The starting design is a nanobody that lies across a helical patch of the antibiotic biosynthesis monooxygenase from Pseudobythopirellula maris, with CDR3 reaching the neighbouring strands. All structures and outcomes here are computed predictions, not measurements.

Target: MIALNVFVTAKPGFRDRFIEAGRSLFEELAKQPTFIDARLHASADEPDLVVVYERWNETKESFIANILPNPCYQPYLKLLEESGVDRKIFWLTPQGEWDSQE

Starting nanobody: QVQLQESGGGLVQAGGSLRLSCAASGSSSTKFKSGWYRQAPGKQRELVAAIFSDGKIIYANSVKGRFTISRDNAANTVYLQMNSLKPEDTAVYYCNVVIEGKGNFFDVYWGQGTQVTVSS

Computed backbone of the complex, before any changes:
């Protein structure tokens, strides 16, 4: 299992278009057998920052070989190139998770 | 700005062999992954083989033992040796390169594709 934190700062005025492109991307990615979940966030503090946390039953190598080549990435990556002014990705190994116990 | 050119496709009888080549030109950035993908009519594009910068190799189950991916770093070229070809291997074969870009993001490049047709 691998997790990703993806940080994108959009050009002013483009954040909502980028969020919508992210929604469309994850609607398609969620169909993949190894997809676990994703959480898409608009930052409360940085007005143009969008953050995604996503988890996959993949390794970094198998994600790049099997998931990243999916054509559904192309519109998202094109918008990112046109309207993303800063972007970072962190490849993460999960170390623990906690849910409410009710 | 990486440009990829596939070659070596064509028509071949079942049981035959072909060797595909993918020559890369443009940016000299280190390639994180090079790979071959194929798309048959009415199907989604699928992985055939990939080779990573550290030498790790991945094959699709349908081609293991028949296909071999290799690279020549000096020639900036990736190869796919296809042996024991079957009609089911008929597809357009695409070269793909992934380069590590800014912020640990990946830049993804695709070739134009080369047709492989295996007749029974």

Numbering is sequential along each chain, not by antibody convention. Binder F32, K33 and V98 gather around target I64, while binder F52, D54 and K56 face target E61. Framework Y37 hydrogen-bonds to the backbone of target A65 and, with binder W110, rests against target P69. In CDR3, G103 makes a backbone hydrogen bond with target I89, and binder F105 and F106 each contact both helix and strand.

Mutant 1 is I58L/F105W. Framework I58 grazes target E61, S62 and A65, and binder F105 sits among target V6, L80, R87, K88 and I89. Predicted affinity is essentially unchanged, so the start remains the working design. The larger tryptophan also reaches target V8, while the leucine stays peripheral. Either the added contact is worth little or the mutations offset each other.

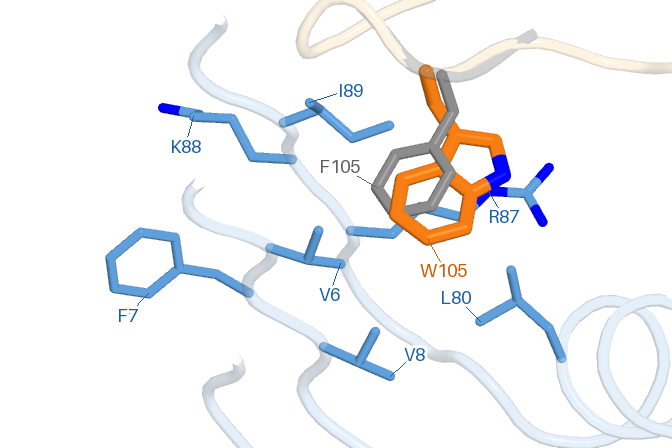
F105W, with the old side chain gray, the new one orange, and target residues including V6, V8, L80 and I89 blue. Only one of the repeated predictions is pictured each time, with dashes for its possible hydrogen bonds; only those that persist from model to model count as bonds in the text.

Mutant 2, I58V/N104E/F105P, changes the same positions plus CDR3 N104, which skims target I89 and W91. Predicted affinity falls sharply. The binder cannot be placed reliably, so its new contacts are unknown, but proline probably cannot fill the space the aromatic ring leaves.

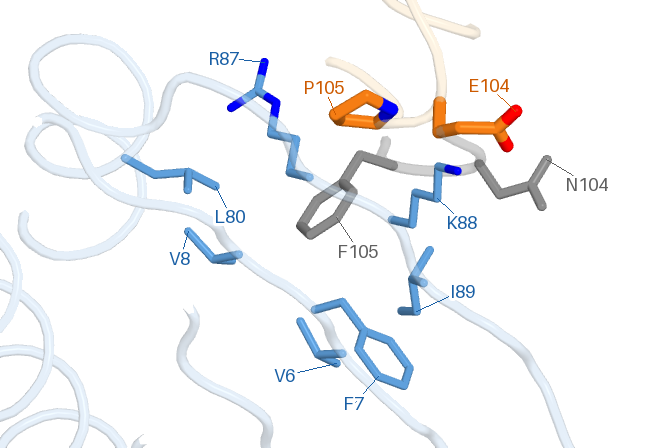
F105P and N104E, overlaid on the earlier pose, near target V6, L80, K88 and I89.

Mutant 3 is S29P/F105W/F106P. CDR1 S29 has no lasting contact, binder F105 lies between target L80 and the strands, and binder F106 touches target K60, I64, L68 and W91. The predicted effect is positive, and this becomes the working design. The tryptophan again adds target V8, binder P106 meets target L68, I89 and W91, and framework L47 gains target A65. Binder P29 stays off the interface. The prolines may stiffen their loops usefully, though no mutation is isolated.

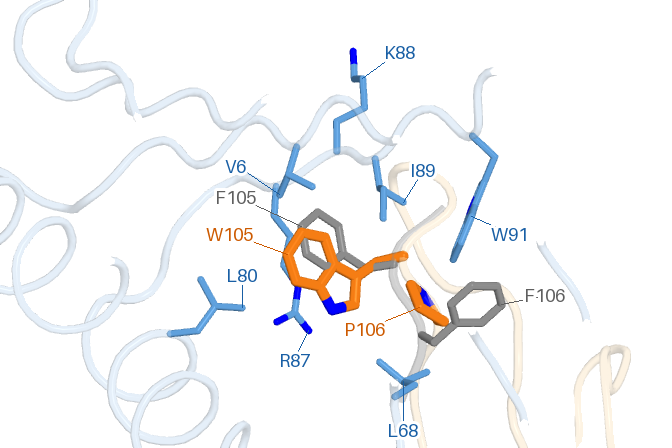
F105W and F106P with target V6, L68, L80, I89 and W91.

Mutant 4 is D54Y/I58A/E100D. Binder D54 sits near the like charge of target E61, binder I58 now leans on that glutamate, and CDR3 E100 brushes target K60. The combination is expected to hurt badly. No dependable pose emerges, and any relief of charge repulsion is apparently outweighed, perhaps by tyrosine's bulk or lost isoleucine packing.

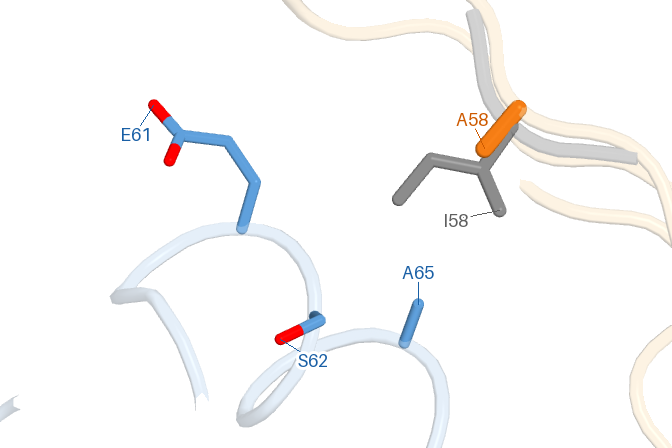
I58A, overlaid on the earlier pose, beside target E61, S62 and A65.

Mutant 5, K56W/N104Y, replaces a CDR2 lysine that now forms a salt bridge with target E61, and the asparagine bordering target I89 and W91. The predicted effect is strongly negative. The binding geometry is uncertain, but tryptophan cannot keep the charge pair, and either new ring might crowd the interface.

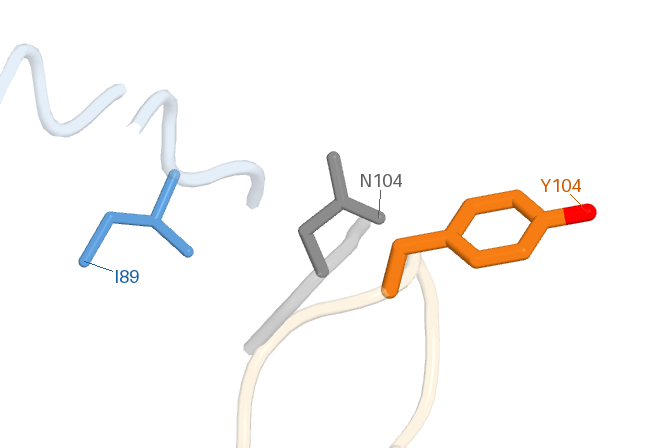
N104Y, overlaid on the earlier pose, beside target I89.

Mutant 6 is I58N/V98E/W105G. Binder I58 touches target E61, binder V98 meets target I64, and binder W105 covers the patch around target V6, V8 and L80. Predicted affinity falls steeply, with no trustworthy placement. Removing the large ring and putting a charge against isoleucine are both plausible causes.

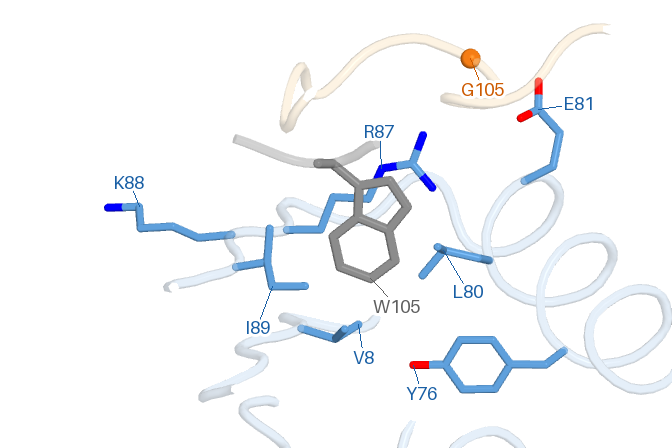
W105G, overlaid on the earlier pose, among target V8, Y76, L80, R87 and I89.

Mutant 7, E100P/G103F, alters the glutamate near target K60 and the glycine bonded to the backbone of target I89. The pair is expected to hurt greatly. The complex is poorly defined. Proline restricts the backbone and phenylalanine needs far more room than glycine, so either could pull CDR3 away from the strand.

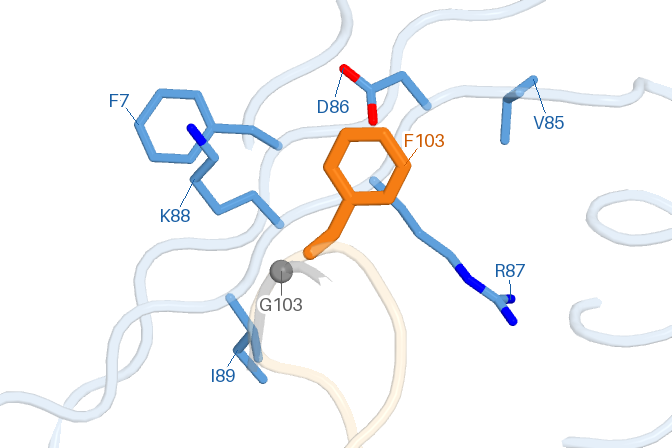
G103F, overlaid on the earlier pose, near target F7, R87, K88 and I89.

Mutant 8 is D54S/V108L. Binder D54 still faces the negative charge of target E61, and CDR3 V108 touches target L68. Predicted affinity rises, and both mutations join the working design. The serine has no steady contact, while the leucine spans target L68 and P69. Reduced repulsion and longer hydrophobic reach may both contribute. The gain comes although binder L47 leaves target A65, binder F52 leaves target I64, and binder K56 loses its salt bridge.

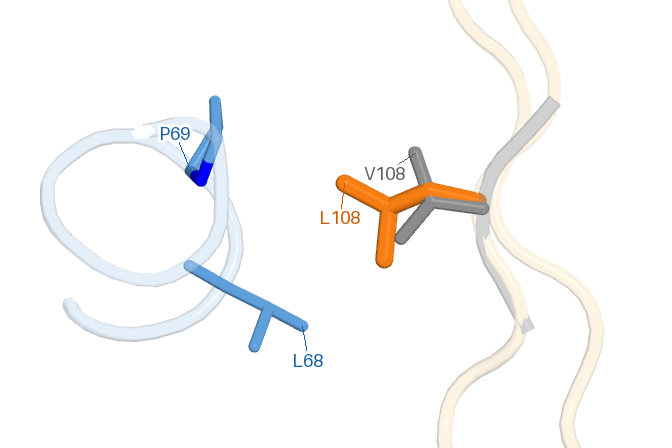
V108L with target L68 and P69.

Mutant 9, F32S/F52S, replaces a CDR1 ring lying against target K60 and I64 and a CDR2 ring against target E61. Predicted affinity falls by a wide margin. Neither serine holds a contact, and new packing by framework Y37, L47 and I58 does not compensate. The helix probably needs the broad cover of at least one of these rings.

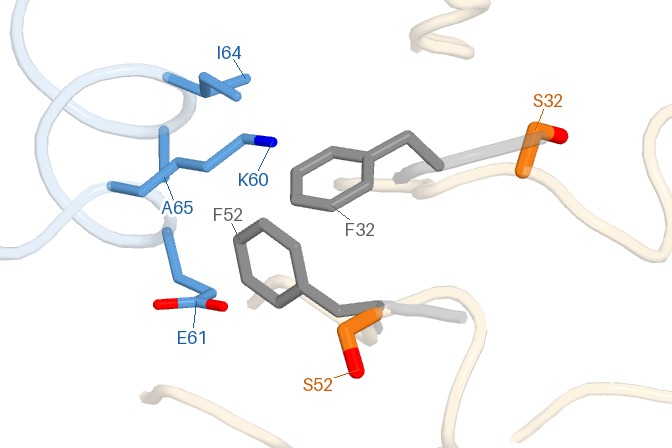
F32S and F52S with target K60, E61, I64 and A65.

Mutant 10 is I58V/G103A. Binder I58 now only skirts target S62 and A65, and binder G103 pairs with target I89. The predicted effect is negative. The alanine keeps the backbone bond and touches target K88, the valine loses contact, and binder F32, S54 and K56 gain interactions with target E61. These contacts do not explain the decline, though the loop may prefer glycine's flexibility.

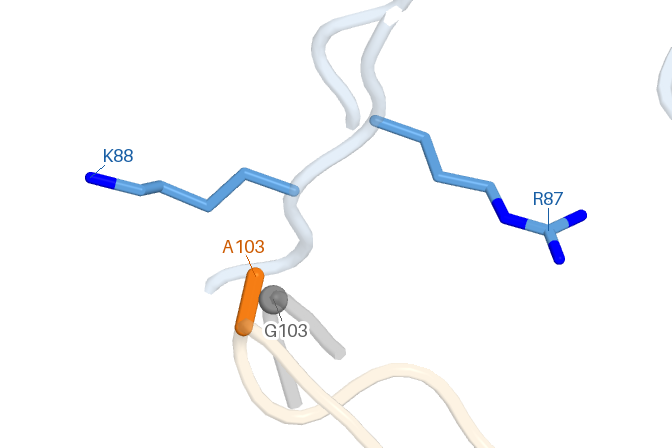
G103A with target R87 and K88.

Mutant 11, F52L/N104D, changes the ring against target E61 and the asparagine at the edge of target I89 and W91. It is expected to hurt severely. Without a reliable pose the cause is unclear, although this is another loss that accompanies removal of binder F52.

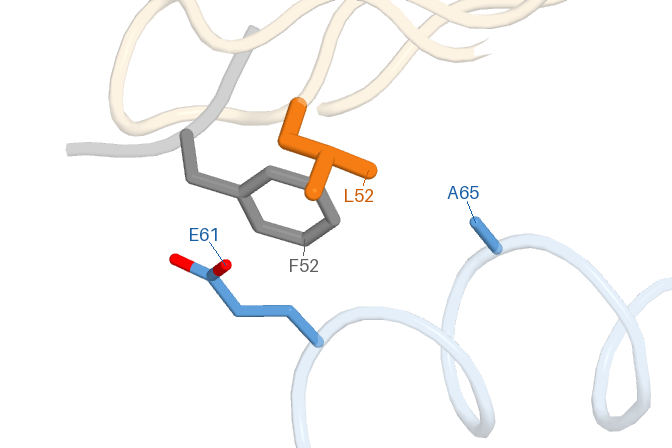
F52L with target E61 and A65.

Mutant 12 is K33R/I58L/N104H. Binder K33 now rests on target A65, while binder I58 and N104 lightly touch the helix and strand, respectively. Predicted affinity falls sharply. The arginine finds no steady partner, the leucine and histidine remain marginal, and binder E100 loses the salt bridge to target K60 present in the working design. Arginine's broad charged tip may fit poorly here.

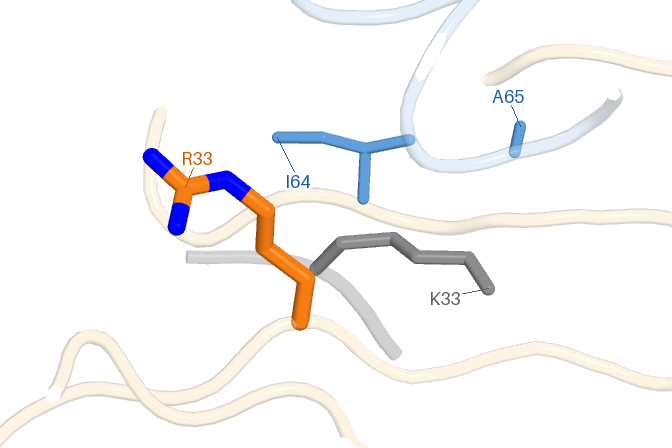
K33R with target I64 and A65.

Mutant 13, V98M/E100W/P106T, lies wholly in CDR3. The valine contacts target I64, the glutamate pairs with target K60, and the proline lies against target L68 and W91. The predicted effect is heavily negative, and the pose is unresolved. The missing charge pair, added bulk and a looser loop could each contribute.

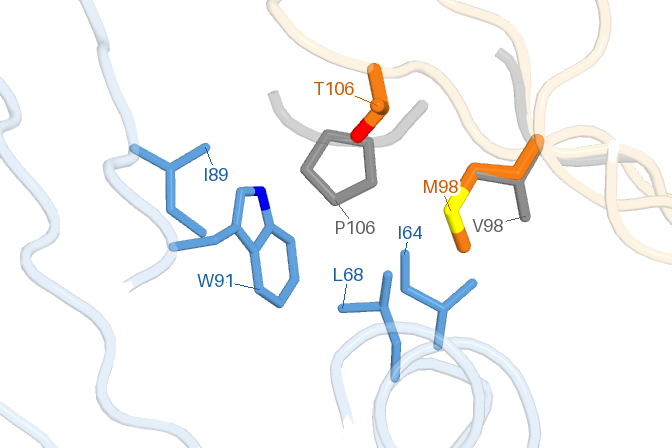
P106T and V98M, overlaid on the earlier pose, near target I64, L68, I89 and W91.

Mutant 14, K33M/K56S, replaces the lysines lying against target A65 and E61, respectively. The pair is expected to help and enters the working design. The methionine keeps target A65, while the new serine only grazes target E61. Binder S54 now hydrogen-bonds to that glutamate, binder F32 packs against it, and binder P106 reaches target I64. Methionine may suit this nonpolar spot by offering lysine's slender shape without its charge, but its share of the gain is unknown.

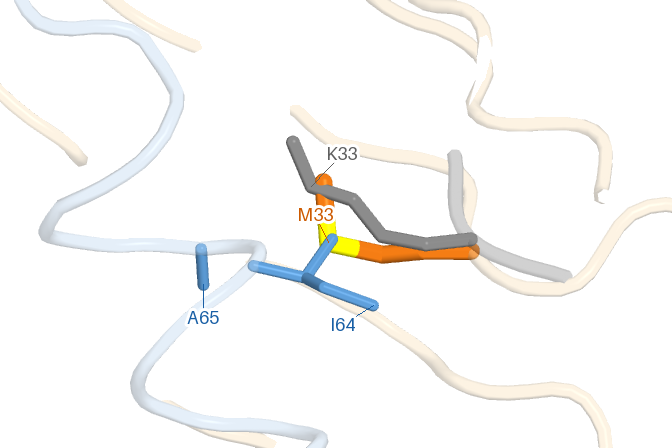
K33M with target I64 and A65.

Mutant 15 is M33W/I58W/P106A. The methionine touches target A65, the isoleucine target S62, and the proline target I64, L68 and W91. Predicted affinity falls far below the working design's. No convincing arrangement appears. The tryptophans may crowd the helix, and alanine gives up proline's rigidity.

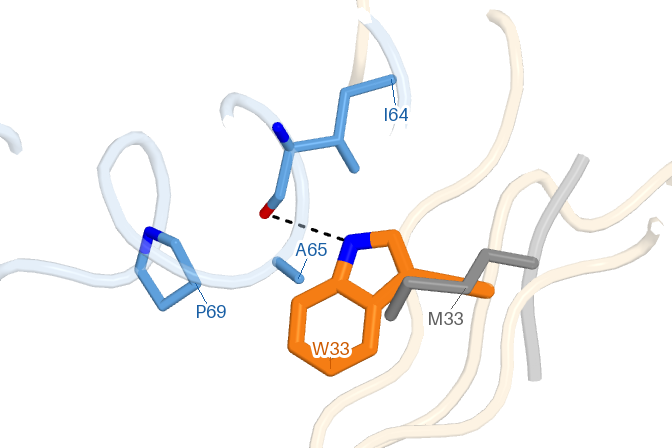
M33W with target I64, A65 and P69.

Mutant 16, M33I/L108V, changes the methionine on target A65 and the leucine on target L68 and P69. The predicted effect is strongly negative. The isoleucine adds target I64 and binder N104 gains a backbone hydrogen bond to target W91, but the valine misses target P69 and binder P106 loses target I64. Branching near the backbone at binder position 33, or shorter reach at 108, may unsettle the packing.

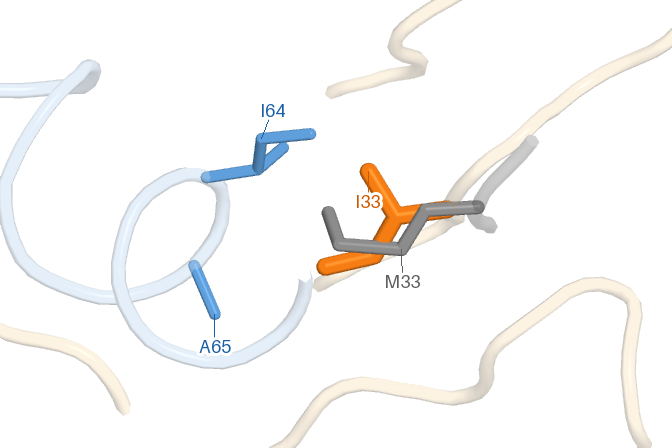
M33I with target I64 and A65.

Mutant 17 is M33Y/V98T/D107E. Binder M33 and V98 cover target A65 and I64, and CDR3 D107 just reaches target R87. Predicted affinity falls steeply. The new glutamate forms a salt bridge with target R87, and both tyrosine and threonine touch target I64. However, binder F32, E100 and P106 lose their interactions with target E61, K60 and I64, respectively. The new charge pair seems unable to repay a disturbed fit along the helix.

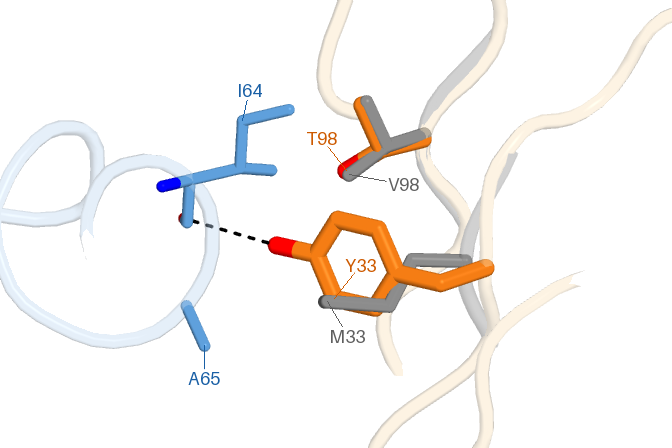
M33Y and V98T with target I64 and A65.

Mutant 18, S54V/V98D, changes the serine hydrogen-bonded to target E61 and the valine against target I64. It is expected to hurt substantially. Binder V54 lacks the bonding hydroxyl and only brushes the glutamate. Binder D98 stays against target I64, now joined by binder M33, and holding a charge in such nonpolar surroundings is probably costly.

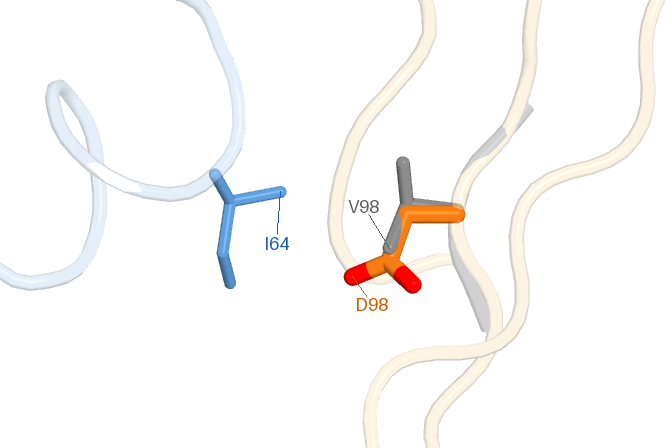
V98D with target I64.

The best design overall is mutant 14, which carries S29P/K33M/D54S/K56S/F105W/F106P/V108L. Its predicted affinity is far above that of the start, and its interface is modelled with confidence.

Final nanobody: QVQLQESGGGLVQAGGSLRLSCAASGSSPTKFMSGWYRQAPGKQRELVAAIFSSGSIIYANSVKGRFTISRDNAANTVYLQMNSLKPEDTAVYYCNVVIEGKGNWPDLYWGQGTQVTVSS

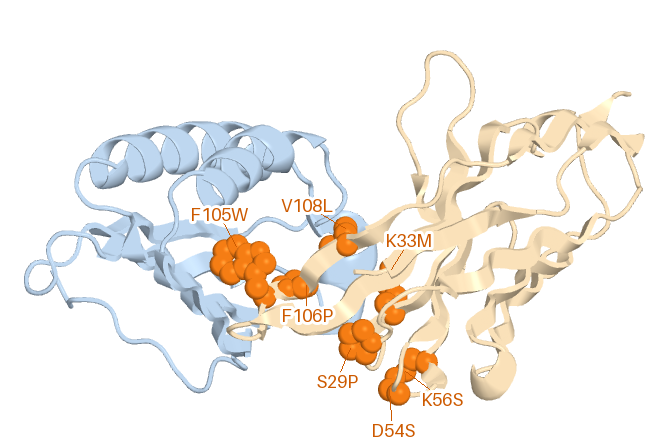
The whole final complex, with the target pale blue, the binder pale orange, and side chains that differ from the start as orange spheres.

The predictions favor close hydrophobic cover of target I64, A65, L68 and P69. The binder supplies it with aromatic F32, slender M33, compact V98, rigid P106 and L108, supported by framework Y37 and W110. Toward the strands, they favor a large aromatic at binder 105, where tryptophan meets target V6, V8, Y76, L80, R87 and I89, and glycine at binder 103, bonded to the backbone of target I89. At the charged end of the helix, target K60 pairs with binder E100, while target E61 takes a ring from binder F52 and a small, neutral hydrogen-bond donor from binder S54.

Because every mutant combines changes, preferences at single positions remain inferences. The predictions argue against removing the binder's rings at 32, 52 and 105, placing polar or charged groups at 98, using bulky or branched residues at 33, or enlarging G103, even when such changes add contacts elsewhere.